Picture a phenylalanine at the end of a greasy stretch of helix, its ring available to whatever docks alongside. It belongs to our target, a TPR-repeat-containing protein from Thermoanaerobacteraceae, and our partner for it is a helical minibinder of 94 residues.

Here is the target, possibly just one domain of the protein: MKTGRLKAGLFCMCTLIFLTPGERVKKIRKMLKMKQRGLQSENITRGFLSMIESNRTTMSRETASIIAEKFNKRARELGIDLLI

And here is the starting binder: SPKALRRLRIYMRAFFMGGGVLSGKERKELEKMIDKILEKLKGKKEVTPESLADVLVEDPELRKAFIRLYRKVSPEEILSSMSEKEIEAAEKNQ

In silico complex, binder last:
């Protein structure tokens, strides 16, 4: 853990505890500078992602796993410690 | 407020235990950590991500426990754990 980012990292972790799953997806996507299209896959359309982020539909564990993998890949590309 | 503190306890339990990966000993550790966090939050004006983060900044031992338990939560569980609305609905059914 880097000392110069202690408060910011803790704030991010604490914020996620208060958010809905859709809000977490949107917040993390924007932190990684990704568009919704960047999360598309064979079974995940942009329209479906939009509904997830607005809490109009729920996300299966399988869908969450796919999105989490895409987030972690993007974080590695940017050299960001996502802490998820 | 007492309602906000009870709600945060439920949020933290859902967040940290939702994946079922914690041992009985770790679940006991989690409950002790939550108790200490809530006690320190009584001295803050409000229960928010900011005040929770401040508690952790101010208490290194509590911070260590929080990060250790946080790192056991899978990315899938972080994206899918119970929302505030789901927790509120469960409270009203109590």
């Amino acid at each position: 853990m880097k000392t110069g980012r202690l408060k910011a990292g803790l704030f991010c972790m604490c914020t996620l505890i208060f958010l809905t799953p859709g809000e977490r997806v949107k917040k993390i996507r924007k932190m990684l500078k990704m568009k919704q299209r960047g999360l598309q896959s064979e079974n995940i359309t942009r329209g479906f992602l939009s509904m997830i982020e607005s809490n109009r539909t729920t996300m299966s564990r399988e869908t969450a796993s796919i999105i989490a993998e895409k987030f972690n890949k993007r974080a590695r590309e940017l050299g960001i410690d996502l802490l998820i | 407020s007492p309602k906000a503190l009870r709600r945060l306890r439920i949020y933290m339990r859902a967040f940290f235990m939702g994946g079922g990966v914690l041992s009985g000993k770790e679940r006991k550790e989690l409950e002790k950590m939550i108790d200490k966090i809530l006690e320190k939050l009584k001295g803050k004006k409000e229960v928010t991500p900011e005040s929770l983060a401040d508690v952790l900044v101010e208490d290194p031992e509590l911070r260590k426990a929080f990060i250790r338990l946080y790192r056991k939560v899978s990315p899938e569980e972080i994206l899918s754990s119970m929302s505030e609305k789901e927790i509120e609905a469960a409270e009203k059914n109590q």

That ring is the target's Phe18. Binder helices 1, 3 and 4 cover the stretch leading up to it, from Leu6 onward, while helix 5 reaches the target's Arg24 and a patch around Ala68. All the structures and all the gains or losses in binding are computational predictions, unconfirmed by experiment. Each mutant is compared with the incumbent, the best design so far.

We begin with Y11W/F16V/T48W. In binder helix 1, Tyr11 rests on the target's Phe18 and Phe16 grazes Ile17, while Thr48, in a loop, grazes Phe18. The mutant is computed to be unfavorable. Trp11 shifts to Ile17, hydrogen bonding to its backbone, Val16 makes no lasting contact, and Trp48 adds little. Binder Phe15 and Val47 also lose contacts, so thinner packing around this end of the target helix may be the cost.

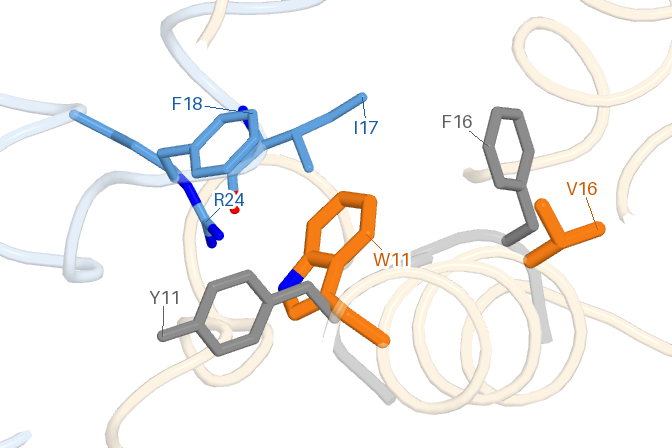
Y11W and F16V beside the target's Ile17, Phe18 and Arg24, with old side chains gray, new ones orange and target residues blue. Only one of the repeated predictions is pictured each time, with dashes for its possible hydrogen bonds; only those that persist from model to model count as bonds in the text.

Next comes P2E/S83E. Binder Pro2, in helix 1, has no lasting target contact, and loop residue Ser83 touches the target's Thr20. The computed effect is neutral. Neither glutamate engages the target, which suggests the Thr20 contact is dispensable.

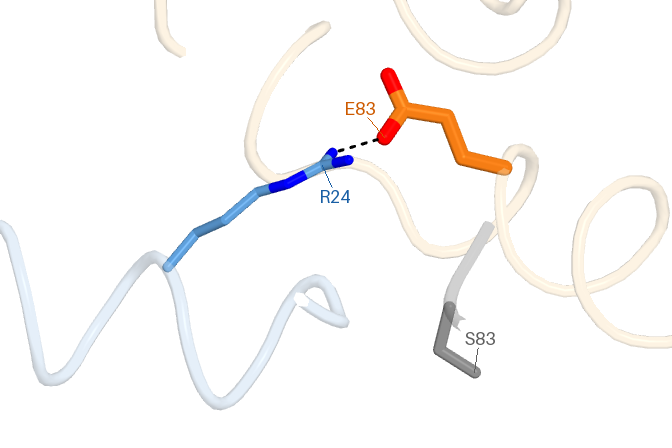
S83E near the target's Arg24, with the old binder superposed on the new pose.

Now take F15Y/R63Y. Phe15 of helix 1 lies against the target's Leu16, Ile17 and Arg24, and Arg63 of helix 4 against Leu6 and Leu10. This pair is computed to be unfavorable. Tyr15 keeps the same partners, but Tyr63 misses Leu6, and helix 3 loses contacts with the target's Lys7 and Phe11. That loosening may outweigh the packing gained elsewhere in helix 4.

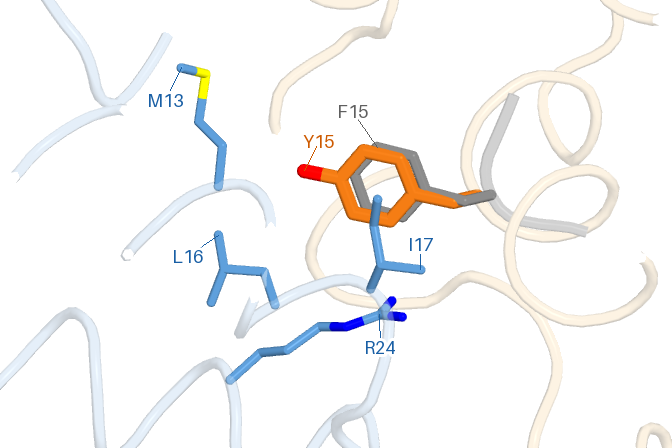
F15Y among the target's Met13, Leu16, Ile17 and Arg24.

In I78L/S83E, the Ser83 swap returns with one in helix 5, where Ile78 touches the target's Ile84 and hydrogen bonds through its backbone to Arg24. Predicted binding hardly moves. Leu78 trades Ile84 for Leu16 and Arg24, and Glu83 again finds no partner. The hydrogen bond survives, as it can when it needs no particular side chain.

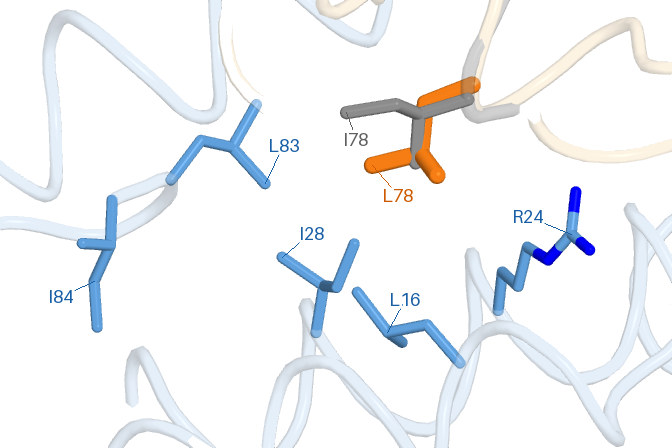
I78L with the target's Leu16, Arg24, Leu83 and Ile84.

Consider L8K/F15N/A53V. Leu8 in helix 1 touches the target's Phe18, Phe15 covers Leu16, Ile17 and Arg24, and Ala53 in helix 3 sits against Leu10 and Phe11. Together the swaps are computed to be unfavorable. Lys8 still reaches Phe18, Asn15 hydrogen bonds to all of the ring's former partners, and Val53 additionally meets Lys7 and Cys14. But binder Asp54 loses its salt bridge to Lys7, and Leu79 loses some packing. Perhaps valine crowds the helix, or hydrogen bonds are poor payment for a buried ring.

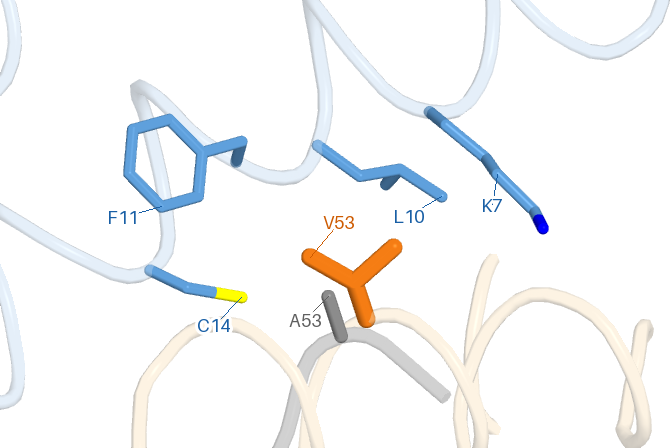
A53V against the target's Lys7, Leu10, Phe11 and Cys14, with the old binder superposed on the new pose.

With R68K/L79I we change Arg68, which makes no lasting contact from helix 4, and Leu79, which sits in helix 5 against the target's Ala64, Ile67, Ala68 and Phe71. The result is computed to be neutral. Lys68 stays clear of the target, while Ile79 keeps Ala68 and Phe71 and picks up Met59. This hydrophobic patch seems to accept either isomer.

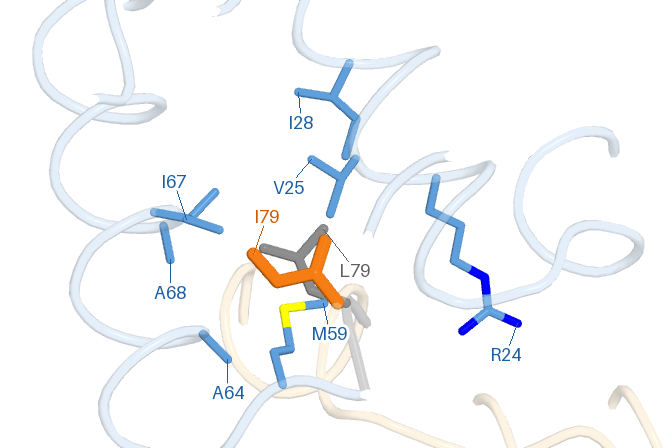
L79I among target residues including Met59, Ala64, Ile67 and Ala68.

Then there is L52M/Y70V. Leu52 in helix 3 touches the target's Cys14, and Tyr70 in helix 4 touches Met13 and Leu83, hydrogen bonding to the latter's backbone. Again, the prediction shows no real change. Met52 keeps Cys14, and Val70 keeps only its packing on Leu83. Binder Phe66 now reaches Leu10, which may compensate, but the tyrosine's hydrogen bond looks optional.

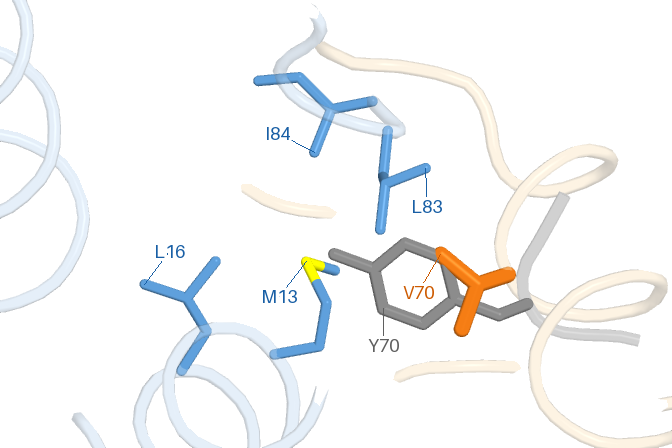
Y70V beside the target's Met13, Leu16, Leu83 and Ile84.

T48I/E50W/L79N alters Thr48, at the edge of the target's Phe18, Glu50, which rests on Phe11 from helix 3, and Leu79 in its hydrophobic patch. The combination is computed to be strongly unfavorable. No reliable docked arrangement emerges, so we have no new contacts to read. A polar amide in that patch is one suspect, and a bulky tryptophan replacing an acid near the target's Lys7 is another.

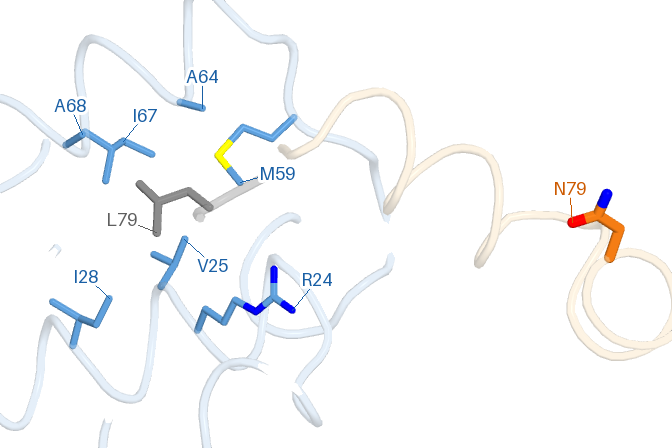
L79N near the target's Met59, Ala64, Ile67 and Ala68, with the mutant superposed on the earlier design's pose.

What about F15E/E50W/A53V? Phe15 lies on the target's Leu16, Ile17 and Arg24, Glu50 on Phe11, and Ala53 on Leu10 and Phe11. Here too the computed effect is strongly unfavorable, and the binder's placement is uncertain. Glutamate would bring a charge against hydrophobic residues, while both helix 3 swaps add bulk at Phe11. We cannot divide the blame.

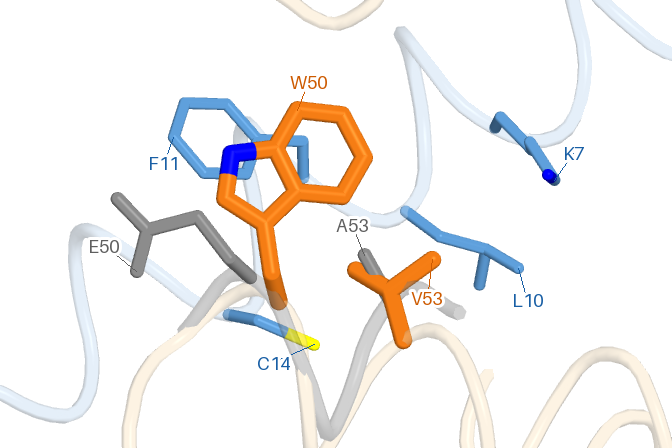
A53V and E50W with the target's Lys7, Leu10, Phe11 and Cys14.

E50D/Y70K revisits Glu50, on the target's Phe11, and Tyr70, on Met13 and Leu83. This one is computed to be neutral. Asp50 keeps Phe11 and forms a salt bridge with Lys7, while Lys70 touches only Met13. The new ion pair may offset the contacts lost here and at binder Phe15 and Ile67. The starting design remains the incumbent.

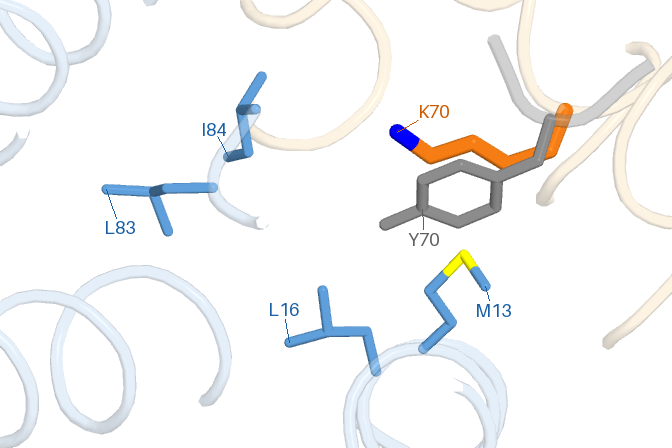
Y70K beside the target's Met13, Leu16, Leu83 and Ile84.

Turn to P49M/F66H. Pro49, at the start of helix 3, nestles among the target's Phe11, Cys14, Thr15 and Phe18, and Phe66 in helix 4 covers Met13 and Ile17. For this mutant the computed change is strongly unfavorable. Met49 misses Cys14, His66 misses Ile17, and binder Val47 comes off Phe18. A compact, rigid proline and a nonpolar ring probably fit this greasy surface better than a flexible chain and a polar ring, though neither swap is tested alone.

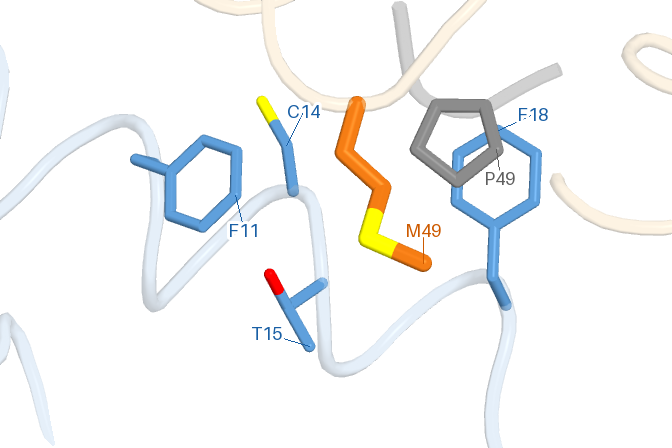
P49M among the target's Phe11, Cys14, Thr15 and Phe18.

In E77D/M82Y, Glu77 of helix 5 only brushes the target's Arg24 and Arg61, and Met82, in the following loop, brushes Arg24. The pair is computed to be favorable. Asp77 forms a salt bridge with Arg61, while Tyr82 has no lasting target contact. The shorter acid may hold its charge in a better place, although the tyrosine could help indirectly. Both swaps go forward in the new incumbent.

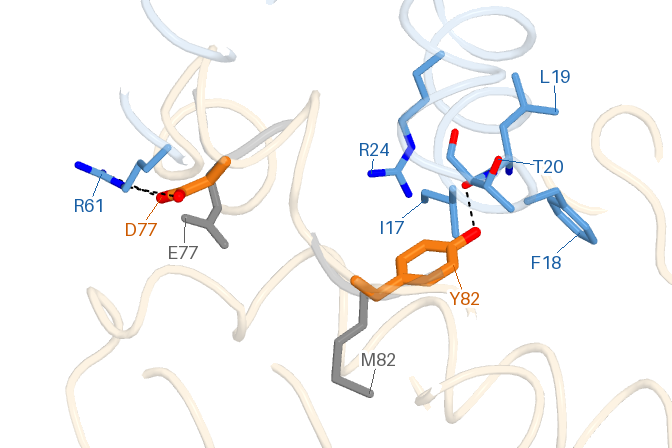
M82Y and E77D with target residues including Thr20, Arg24 and Arg61.

On that background comes K45P/V47T, in the loop before helix 3. Lys45 has no lasting contact, and Val47 leans on the target's Phe18. The computed outcome is neutral. Pro45 stays away from the target, and Thr47, similar to valine in shape but more polar, just skims the ring. Some weakening of this contact appears tolerable.

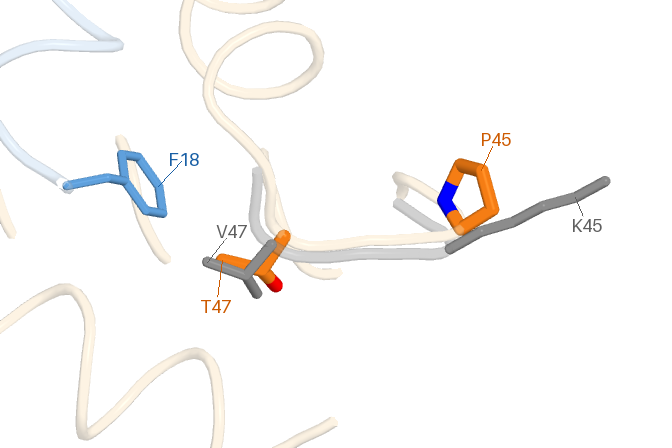
V47T and K45P near the target's Phe18.

Now L52M/Y70H/P75N. Leu52 touches the target's Cys14, Tyr70 touches Met13 and Leu83, and Pro75 in helix 5 rests on Ile84. These are computed to be unfavorable together. Met52 keeps Cys14, His70 packs on Met13 and hydrogen bonds to its backbone, and Asn75 makes no lasting contact. Binder Val47 and Glu76 also lose contacts. Since earlier mutants tolerate Met52 and the loss of Tyr70, suspicion falls on removing the proline, though histidine is not cleared.

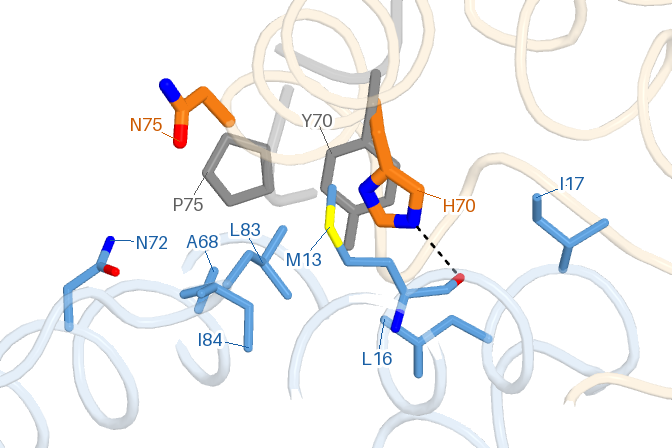
Y70H and P75N with target residues including Met13, Leu83 and Ile84.

For E50T/Y70V/E76F, look at the incumbent's contacts. Glu50 now forms a salt bridge with the target's Lys7 as well as touching Phe11, Tyr70 still meets Met13 and Leu83, and Glu76 in helix 5 pairs with Arg61 while touching Ala64 and Ser65. The mutant is computed to be unfavorable. Thr50 scarcely reaches Phe11, Val70 touches only Met13, and Phe76 moves to Ala68. Both acids' salt bridges vanish, along with that of binder Asp77, so lost charge pairing is the likely reason.

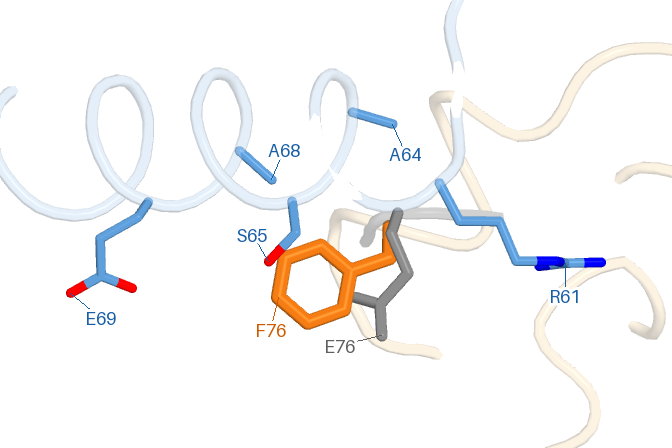
E76F beside the target's Arg61, Ala64, Ser65 and Ala68.

Next we have K32E/V47T/I78A. Lys32 in helix 2 has no lasting contact, Val47 leans on the target's Phe18, and Ile78 touches Ile84 while its backbone bonds to Arg24. The computed effect is favorable. Glu32 stays off the target, and Thr47 and Ala78 keep their predecessors' contacts. Binder Phe15 lets go of Leu16, but Ser80 gains Met59, and Ser81 gains a backbone hydrogen bond to Arg24. The small alanine may let helix 5 settle closer, though no mutant isolates it. All three swaps join the incumbent.

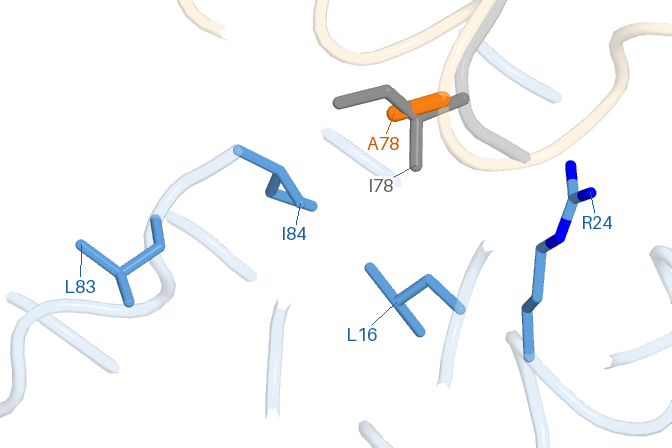
I78A with the target's Leu16, Arg24, Leu83 and Ile84.

From there, take A53I/E76D/L79R. Ala53 sits against the target's Leu10 and Phe11, Glu76 pairs with Arg61 and touches Ala64 and Ser65, and Leu79 contacts the target's Ile67, Ala68 and Phe71. This is computed to be strongly unfavorable, with no trustworthy model of the complex. Isoleucine may crowd the snug spot at 53, arginine would put a charge in a hydrophobic patch, and the shorter acid might miss its partner.

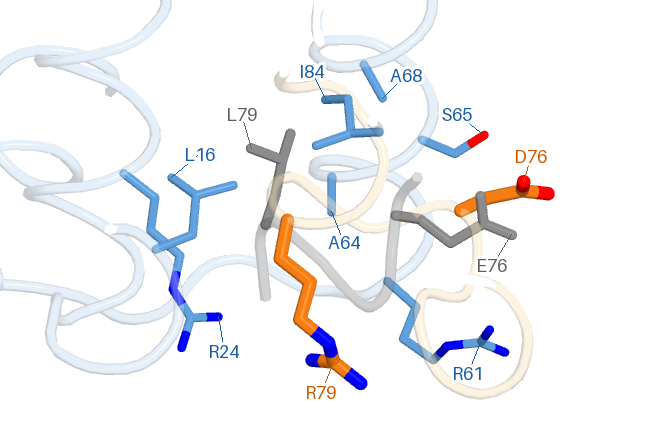
L79R and E76D near the target's Arg61, Ala64, Ser65 and Ala68, with the mutant superposed on the earlier design's pose.

So the best design is the incumbent carrying K32E/V47T/E77D/I78A/M82Y. It is computed to be far more favorable than the start, and its interface is predicted with confidence.

Its sequence is: SPKALRRLRIYMRAFFMGGGVLSGKERKELEEMIDKILEKLKGKKETTPESLADVLVEDPELRKAFIRLYRKVSPEDALSSYSEKEIEAAEKNQ

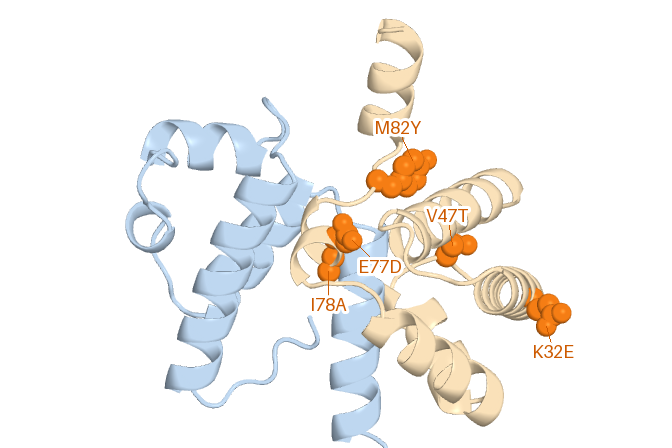
The final complex, with the target pale blue, the binder pale orange and the side chains that differ from the start shown as orange spheres.

What, then, does this target want? Remembering that the swaps always come in groups, the predictions favor close, nonpolar packing along its helix from Leu10 to Phe18: on the binder, phenylalanines at 15 and 66, proline at 49 and a small alanine at 53. They favor leucine or isoleucine at 79, facing the target's Ala68 and Phe71, and proline at 75 against Ile84.

Around that core, they favor acids at binder positions 50 and 54 for the target's Lys7, and Glu76 with Asp77 for Arg61. The target's Arg24 is met by the binder's backbone at 78 and 81, and alanine is enough at 78. Positions 47, 52 and 70 allow some latitude.

The swaps to avoid, going by these predictions, are those that add bulk at 50 or 53, put polar or charged groups at 15, 66 or 79, or remove the prolines and acids that meet the target.